Mutating an antibody Fv against a HicB family antitoxin

An aspartate on a target helix, ringed by two tyrosines, a serine and another aspartate from the antibody's heavy chain, is the most distinctive residue of this site. The target is a type II toxin-antitoxin system HicB family antitoxin from Parasutterella.

Target sequence: MEAAEMDMHSLLLDCVADYVDEGKIFPTTVKRPKKNEVSVELTASETVKVLFLNSMIETRTKPIQIARRLGVAKQEVTRILNPRQKTKIDTLERAIEATGKKLIYSVV

Starting Fv: VH: QVQLVQSGAEVKKPGASVKVSCKASGYTFTQGYMHWVRQAPGQGLEWMGRIDPASGYTKYAPRLQDRVTMTRDTSTSTVYMELSSLRSEDTAVYYCARQEDFTIKYWGQGTTVTVSS VL: DVVMTQSPLSLPVTLGQPASISCKSSQSVETIFGLTLLNWFQQRPGQSPRRLIYEVSDRASGVPDRFSGSGSGTDFTLKISRVEAEDVGVYYCMQKKGARSTFGQGTRLEIK

Here is the predicted structure of the unmutated complex.
């Protein structure tokens, strides 16, 4: 029943939400799956959101500071802080920079 | 026009199980947690747990986690709450409630479950 | 789990007068980011609950401005500046820190 219709992406986002709820840094290191495991990846924008959430935790930046620095309402920052809310990657990059960190891209 | 329509009233004997359904419409079913909350006669609201309809991932209230199971069927946009080993104190109105962002926003009409010998 | 304690449990109020309901949590309900996911719900007689206030003080759509919420840390308050007949019902606070939520016991507001 529900196992045949499991959305592995949504499960991964549930895990991110649990880490955030506990104030924990979500690990971004990819590990090789074991025999009974399936590799699941975040999208690019989801990955950048995890980096943003981690940077908020690490820098102890307050939502009001993000709102001020981005020039947006408090409610918009609340939505950006939601791991399950889609947010444009450009917005997330500005949000990361608002925490005092710099987003660096690479292609291997 | 989000709607949460629950299954009808049920009468059960102690020791039985009950499965209440909640059919969602008016939004993308897999977006947002669905909560279950119950209310015994003359009593307050008790949070029972929640499910992510997309993944089936659940969190339950500790008091109930040994007896409650929440499931969903994405093909019918329906969530289910099953409570086993029923006791008279499980007599209550059972609500489903949809989370939007970080808040519960929409409530079903409630399902009365009566447990009596 | 976080215990939410409301007071009073029964609140008779004269029509047109203010009402105030307290909600206290057994521990802080503030997230690591400083968001406080404290909500208030109203349940009119014979009806399902409805959302009044979210995030401590943000009024839900369609809720009159005579309803206001305030507080921080462990102490929260719902105020009704002028009670009207339609306000009769039971009011619940709910915390949503982490994966598990809890409700207060409810405050029954009645017109005396």
């Amino acid at each position: 029943m529900e196992a045949a219709e499991m959305d592995m992406h949504s499960l991964l986002l549930d895990c991110v939400a649990d880490y955030v709820d506990e104030g924990k840094i979500f690990p971004t290191t990819v590990k090789r799956p074991k025999k009974n495991e399936v590799s699941v990846e975040l999208t690019a924008s989801e990955t950048v959101k995890v980096l943003f959430l981690n940077s908020m935790i690490e820098t102890r930046t307050k939502p009001i500071q993000i709102a001020r620095r981005l020039g947006v309402a408090k409610q918009e920052v609340t939505r950006i802080l939601n791991p399950r809310q889609k947010t444009k990657i450009d917005t997330l990059e500005r949000a990361i920079e608002a925490t005092g960190k710099k987003l660096i891209y690479s292609v291997v | 026009q989000v709607q949460l329509v629950q299954s009808g009233a049920e009468v059960k004997k102690p020791g039985a199980s009950v499965k209440v359904s909640c059919k969602a419409s008016g939004y993308t079913f897999t977006q947002g947690y669905m909560h279950w909350v119950r209310q015994a006669p003359g009593q307050g609201l008790e949070w029972m747990g929640r499910i992510d309809p997309a993944s089936g991932y659940t969190k339950y209230a500790p008091r109930l986690q040994d007896r409650v199971t929440m499931t969903r069927d994405t093909s019918t946009s329906t969530v289910y709450m099953e409570l086993s080993s029923l006791r008279s104190e499980d007599t209550a109105v059972y609500y489903c409630a949809r989370q939007e962002d970080f808040t519960i926003k929409y409530w079903g009409q409630g399902t009365t479950v009566t447990v009596s010998s | 789990d976080v215990v939410m304690t409301q007071s009073p449990l029964s609140l008779p109020v004269t029509l047109g007068q203010p009402a105030s309901i307290s909600c206290k949590s057994s521990q802080s309900v503030e997230t690591i980011f400083g968001l406080t996911l404290l909500n208030w719900f109203q349940q009119r007689p014979g009806q399902s609950p409805r959302r009044l206030i979210y995030e401590v003080s943000d009024r839900a759509s369609g809720v009159p401005d005579r309803f206001s919420g305030s507080g921080s840390g462990t102490d929260f308050t719902l105020k009704i500046s002028r009670v009207e007949a339609e306000d009769v019902g039971v009011y619940y606070c709910m915390q949503k820190k982490g994966a598990r939520s809890t409700f207060g016991q409810g405050t029954r507001l009645e017109i005396k």

All structures and outcomes here are computed rather than measured, with effects on binding estimated from modelled complexes. Numbering runs sequentially along each chain. Antibody residues are marked heavy or light, and the aspartate above is target Asp14. Each variant is made from, and compared with, the best design so far, called the incumbent.

What does light L35R do in CDR-L1?

Prediction: It is expected to weaken binding. Leucine rests against target Pro63 and Leu81. Arginine keeps Pro63 and hydrogen-bonds to target Thr78 but leaves Leu81, suggesting that the polar contact does not repay the lost nonpolar one.

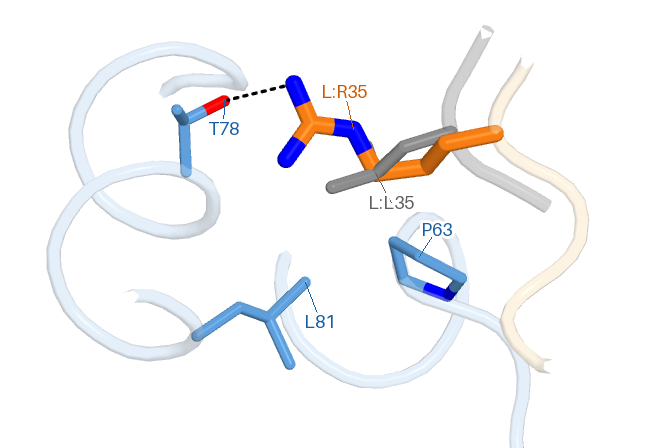
Light L35R, with the old side chain gray, the new one orange, and target Pro63, Thr78 and Leu81 blue. Each close-up shows one of several predicted models, with close polar atoms joined by dashes; only those that persist from model to model count as bonds in the text.

How does heavy S55V fare in CDR-H2?

Prediction: The calculation disfavors it. Serine touches target Ser10 and Leu11 and hydrogen-bonds to Asp14. Valine keeps the packing and adds target Asp7, while heavy Arg50 gains a salt bridge to target Asp18. Losing the hydroxyl's bond probably outweighs these gains.

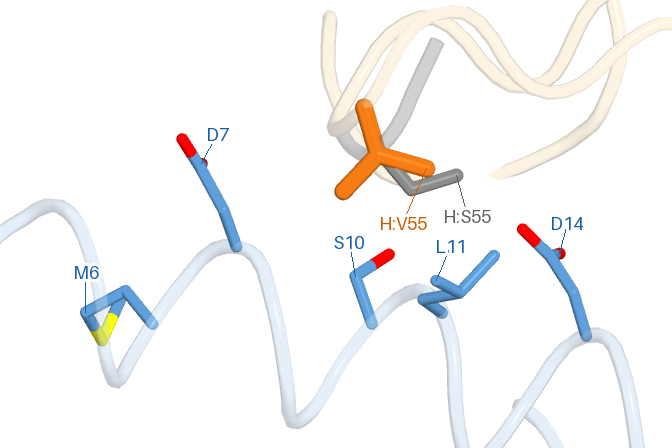
Heavy S55V with target Asp7, Ser10, Leu11 and Asp14.

What follows from light D58L in CDR-L2?

Prediction: Binding is essentially unchanged, and the incumbent stays. Leucine lies against target Gln75, and both light position 58 and light Glu55 lose their salt bridges to target Lys74. Those bridges may be worth little, or the new packing may compensate.

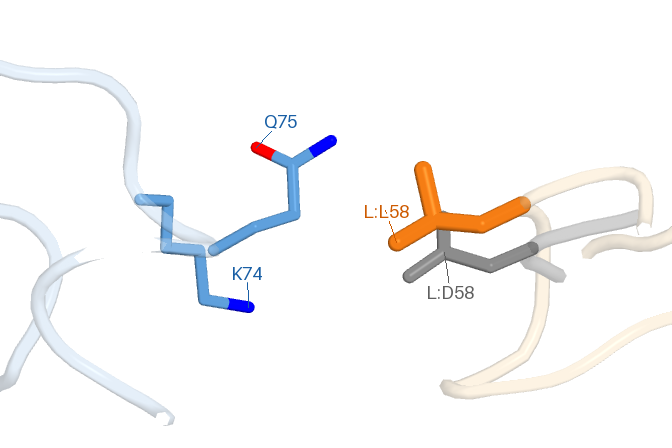
Light D58L with target Lys74 and Gln75.

How does heavy Y57E affect CDR-H2?

Prediction: It comes out far behind. Tyrosine lies across target Leu11, Asp14 and Asp18, hydrogen-bonding to the last. The variant cannot be placed reliably, but glutamate removes the ring and would bring negative charge to an acidic surface.

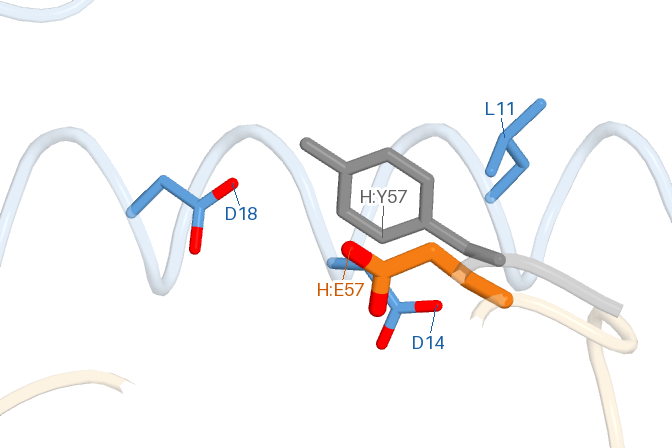
Heavy Y57E with target Leu11, Asp14 and Asp18.

What about heavy F102L in CDR-H3?

Prediction: It comes out level with the incumbent and is not kept. Phenylalanine contacts target Thr78, Leu81 and Asn82. Leucine gives up Leu81, so a smaller hydrophobic side chain seems adequate.

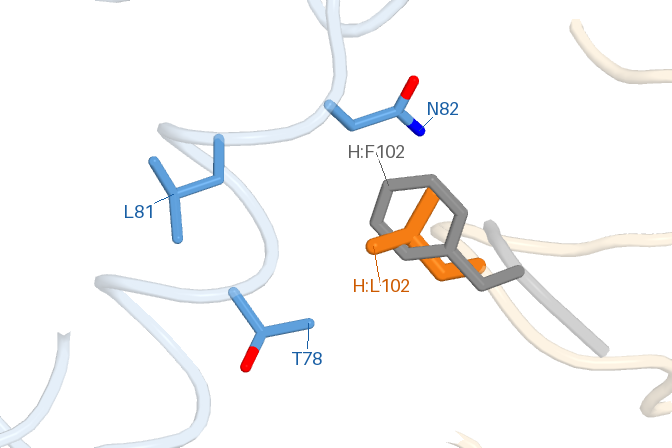
Heavy F102L with target Thr78, Leu81 and Asn82.

What does heavy R50K do in CDR-H2?

Prediction: Computed binding is about the same, so arginine stays. Arginine only grazes target Asp18, and lysine has no consistent target contact. Heavy Tyr33 gains packing against target Asp14 while heavy Lys59 loses its salt bridge to Asp18, changes that may offset each other.

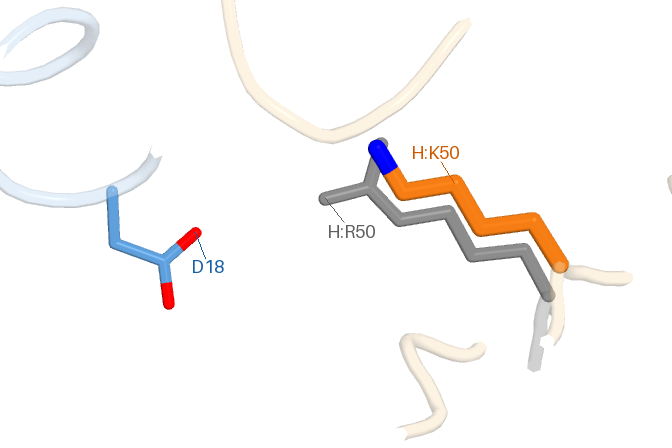
Heavy R50K with target Asp18.

How does heavy S55I compare?

Prediction: It is expected to be a much weaker binder. No dependable bound arrangement emerges. Like valine, isoleucine cannot replace serine's hydrogen bond to target Asp14, and its extra bulk may crowd the helix.

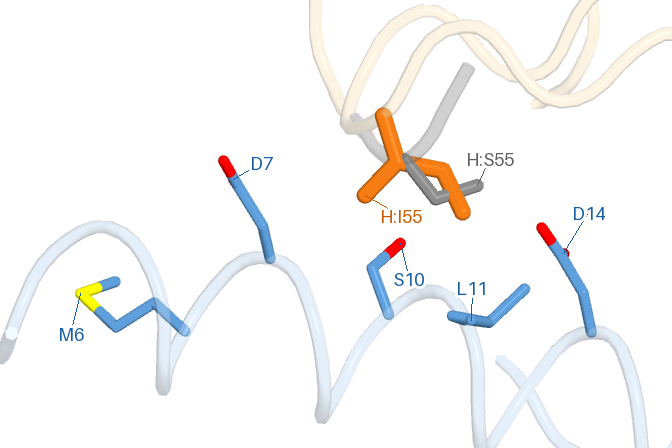
Heavy S55I with target Asp7, Ser10, Leu11 and Asp14.

What happens with heavy R50A?

Prediction: Modelled binding is reduced. Alanine loses arginine's marginal contact with target Asp18, but so does lysine, so contacts do not explain the difference. Positive charge near this acidic helix may help even without direct pairing.

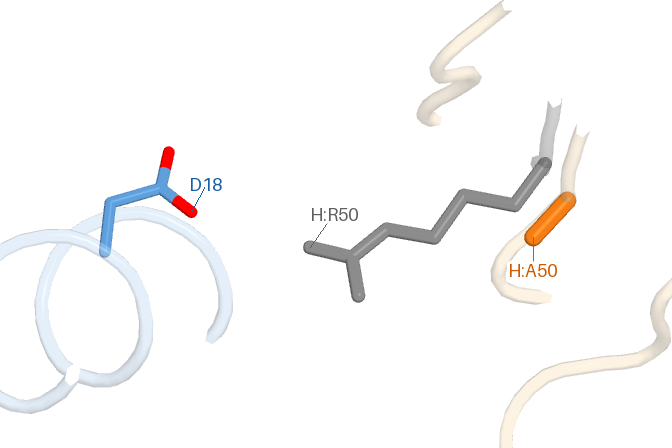
Heavy R50A with target Asp18.

Where does heavy Y57R stand?

Prediction: The calculation strongly disfavors it. The modelled complex is too uncertain to assign contacts. Since either charge fares badly here, the likely requirement is tyrosine's flat ring over target Leu11 and Asp14, together with its hydrogen bond to Asp18.

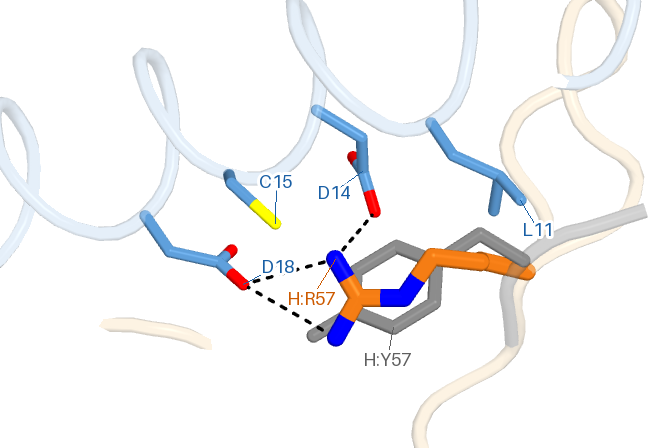
Heavy Y57R with target Leu11, Asp14, Cys15 and Asp18.

What is the effect of light E55T in CDR-L2?

Prediction: It is expected to weaken binding greatly. Glutamate pairs with target Lys74, while the shorter, neutral threonine yields no trustworthy placement. That bridge also disappears in light D58L without penalty, so its loss alone does not explain the result.

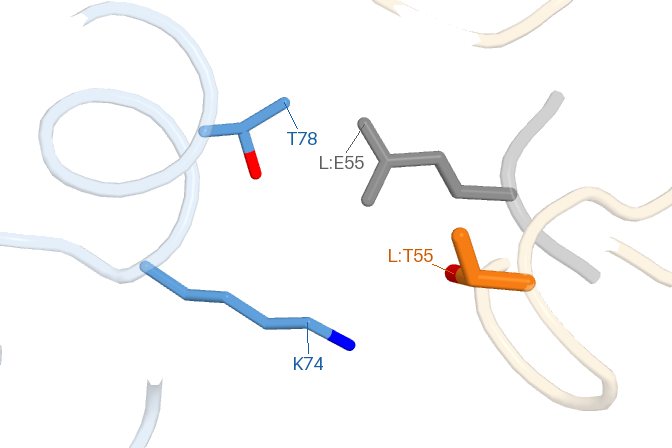
Light E55T with target Lys74 and Thr78.

How does light F33L fare in CDR-L1?

Prediction: It comes out ahead and becomes the incumbent. Phenylalanine covers a hydrophobic patch of target Val20, Leu53, Met56, Ile57, Pro63 and Leu81. Leucine retains only Val20 and Leu81, but light Glu30 gains a salt bridge to target Lys62, and light Glu55 a backbone hydrogen bond with target Lys74. The smaller side chain may let the light chain settle more favorably.

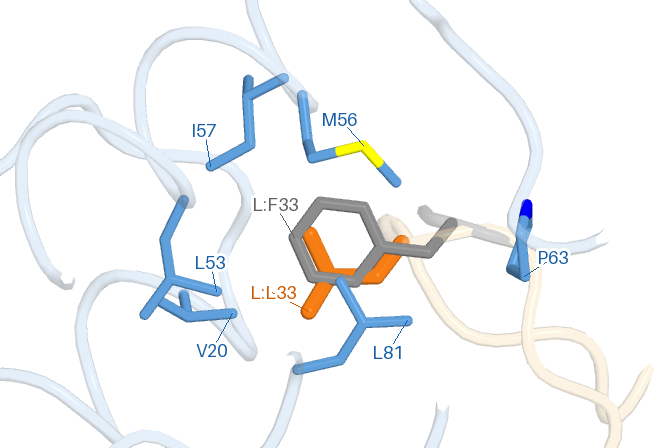
Light F33L with target Val20, Leu53, Met56, Ile57, Pro63 and Leu81.

What does heavy K59I do in CDR-H2?

Prediction: Computed binding is sharply reduced. Lysine forms a salt bridge with target Asp18, whereas isoleucine finds no lasting partner. Heavy Tyr33 also loses contact with target Arg84, and light Leu33 with target Leu81. Because heavy R50K sheds the same bridge without penalty, the lost charge or wider loosening may matter more.

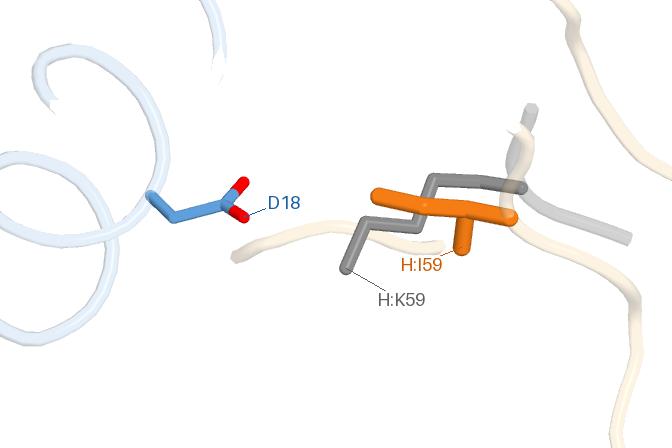
Heavy K59I with target Asp18.

What follows from light E30A in CDR-L1?

Prediction: It falls far behind. Alanine loses the salt bridge to target Lys62. Light Leu33 gains target Met56, but heavy Tyr33 leaves target Arg84, and heavy Ala54 and Arg72 lose hydrogen bonds to the target backbone at Asp7 and Glu5, respectively. The glutamate may help position the whole Fv.

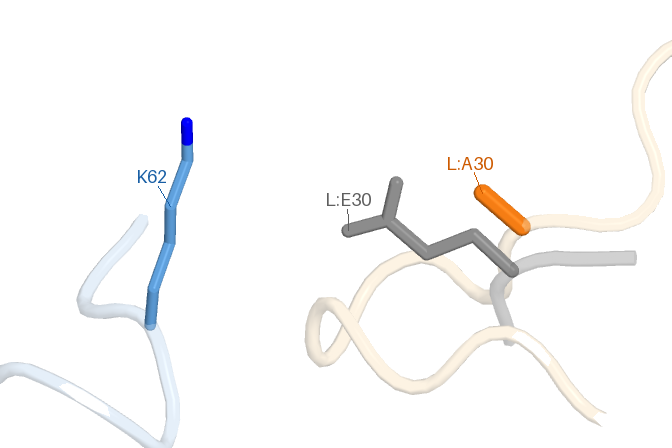
Light E30A with target Lys62.

How does heavy A54L affect CDR-H2?

Prediction: A much weaker binder is expected. Alanine shares a backbone-to-backbone hydrogen bond with target Asp7. Leucine instead touches target Ser10, and heavy Arg72 loses its bond to target Glu5. The added bulk probably hinders close approach.

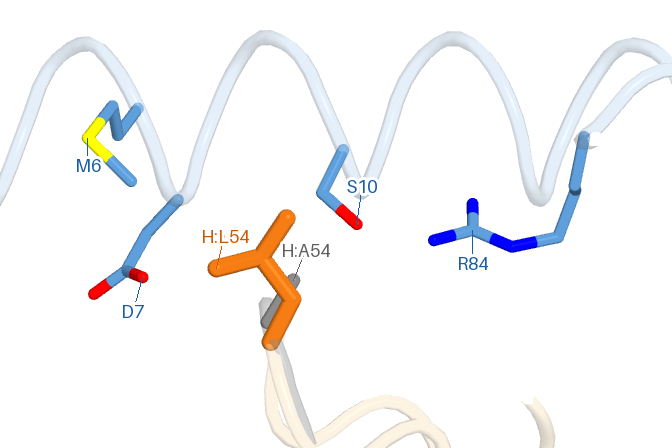
Heavy A54L with target Met6, Asp7, Ser10 and Arg84.

What about light I32H in CDR-L1?

Prediction: It is expected to strengthen binding greatly, and it joins light F33L in the incumbent. Isoleucine contacts target Gly23. Histidine also reaches target Glu22, while light Leu33 picks up target Leu53. A polar ring plausibly suits this acidic helix end better, although it shows no hydrogen bond or salt bridge.

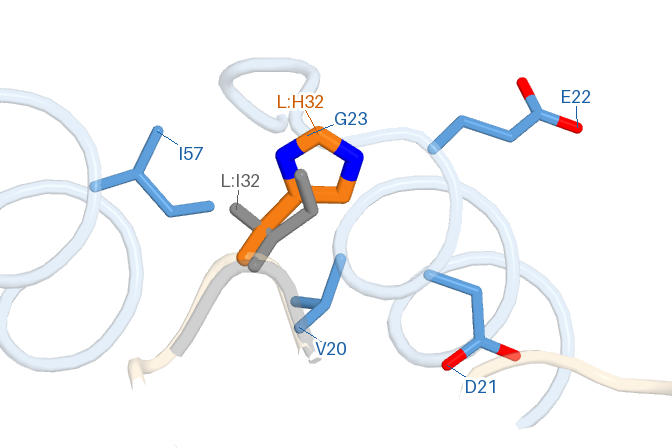
Light I32H with target Val20, Asp21, Glu22, Gly23 and Ile57.

What does light Y54T do in the framework?

Prediction: Modelled binding is about the same, and the mutation is not kept. Tyrosine merely brushes target Gln75, and threonine has no persistent contact, while light Leu35 gains target Thr78. The ring appears to contribute little.

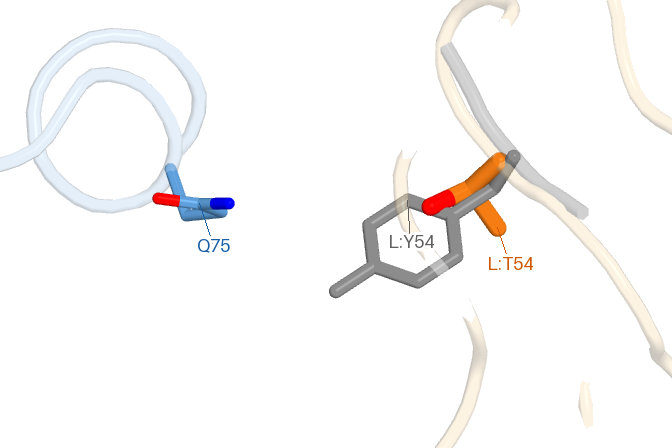
Light Y54T with target Gln75.

Where does light G98Y in CDR-L3 stand?

Prediction: It is strongly disfavored by the calculation. Glycine scarcely reaches target Asp21, while tyrosine lies against it. That added contact does not explain the drop, and the loop may need glycine's small size or backbone freedom.

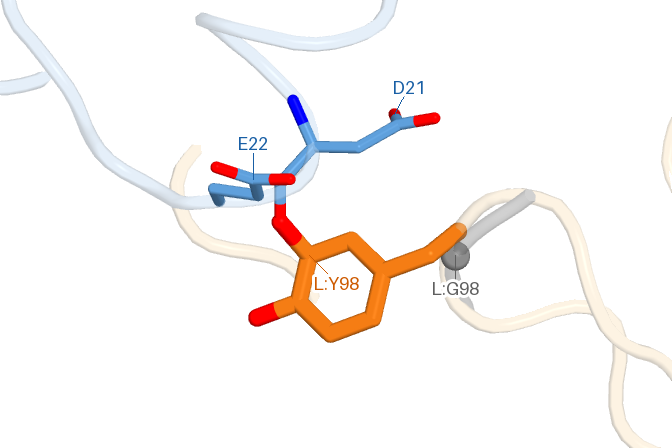
Light G98Y with target Asp21 and Glu22.

What happens with heavy S55Y?

Prediction: It comes out far behind. The variant has no reliable placement. Tyrosine has a hydroxyl but probably carries it too far out to reproduce serine's bond to target Asp14. Together with valine and isoleucine, this suggests a position that needs both small size and polarity.

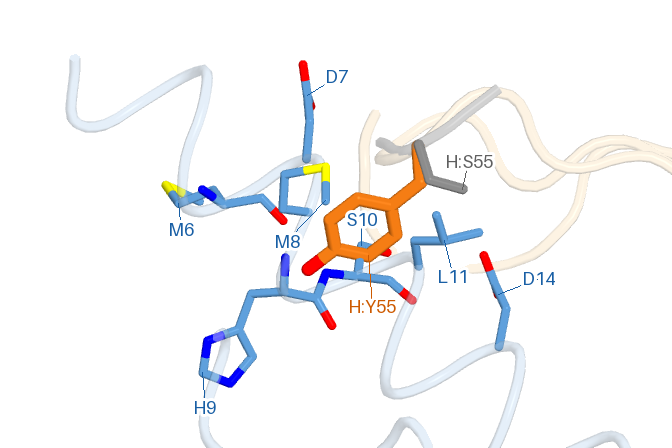
Heavy S55Y laid onto the incumbent's pose, with target Asp7, Ser10, Leu11 and Asp14.

The best design overall carries light I32H/F33L and is predicted to be a much stronger binder than the start. Its interface is modelled with confidence.

Final Fv: VH: QVQLVQSGAEVKKPGASVKVSCKASGYTFTQGYMHWVRQAPGQGLEWMGRIDPASGYTKYAPRLQDRVTMTRDTSTSTVYMELSSLRSEDTAVYYCARQEDFTIKYWGQGTTVTVSS VL: DVVMTQSPLSLPVTLGQPASISCKSSQSVETHLGLTLLNWFQQRPGQSPRRLIYEVSDRASGVPDRFSGSGSGTDFTLKISRVEAEDVGVYYCMQKKGARSTFGQGTRLEIK

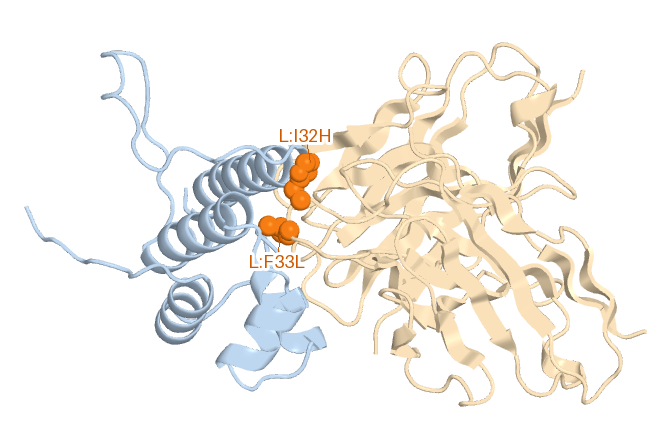
The final complex, with the target pale blue, the antibody pale orange, and the side chains of light I32H/F33L as orange spheres.

Along the target's acidic helix, the predictions favor a small residue at heavy 54, serine at heavy 55 to bond with Asp14, tyrosine at heavy 57, and positive charge at heavy 50 and 59 near Asp18. Heavy Tyr33 and Asp52 also engage target Arg84, but no variant tests them.

In CDR-L1, they favor light Glu30 opposite target Lys62, light His32 beside target Glu22 and Gly23, and leucines at light 33 and 35 on the hydrophobic patch. Light 55 is best left as glutamate, which in the final model contacts target Lys74 and hydrogen-bonds to Thr78. Light 54, light 58 and heavy 102 each tolerate the one replacement tried.

The predictions argue against bulk at heavy 54, heavy 55 or light 98, charge at heavy 57 or light 35, and neutral replacements at heavy 50, heavy 59, light 30 or light 55. They appear to reward side chains that let neighboring contacts form, even when a larger residue would touch more of the target.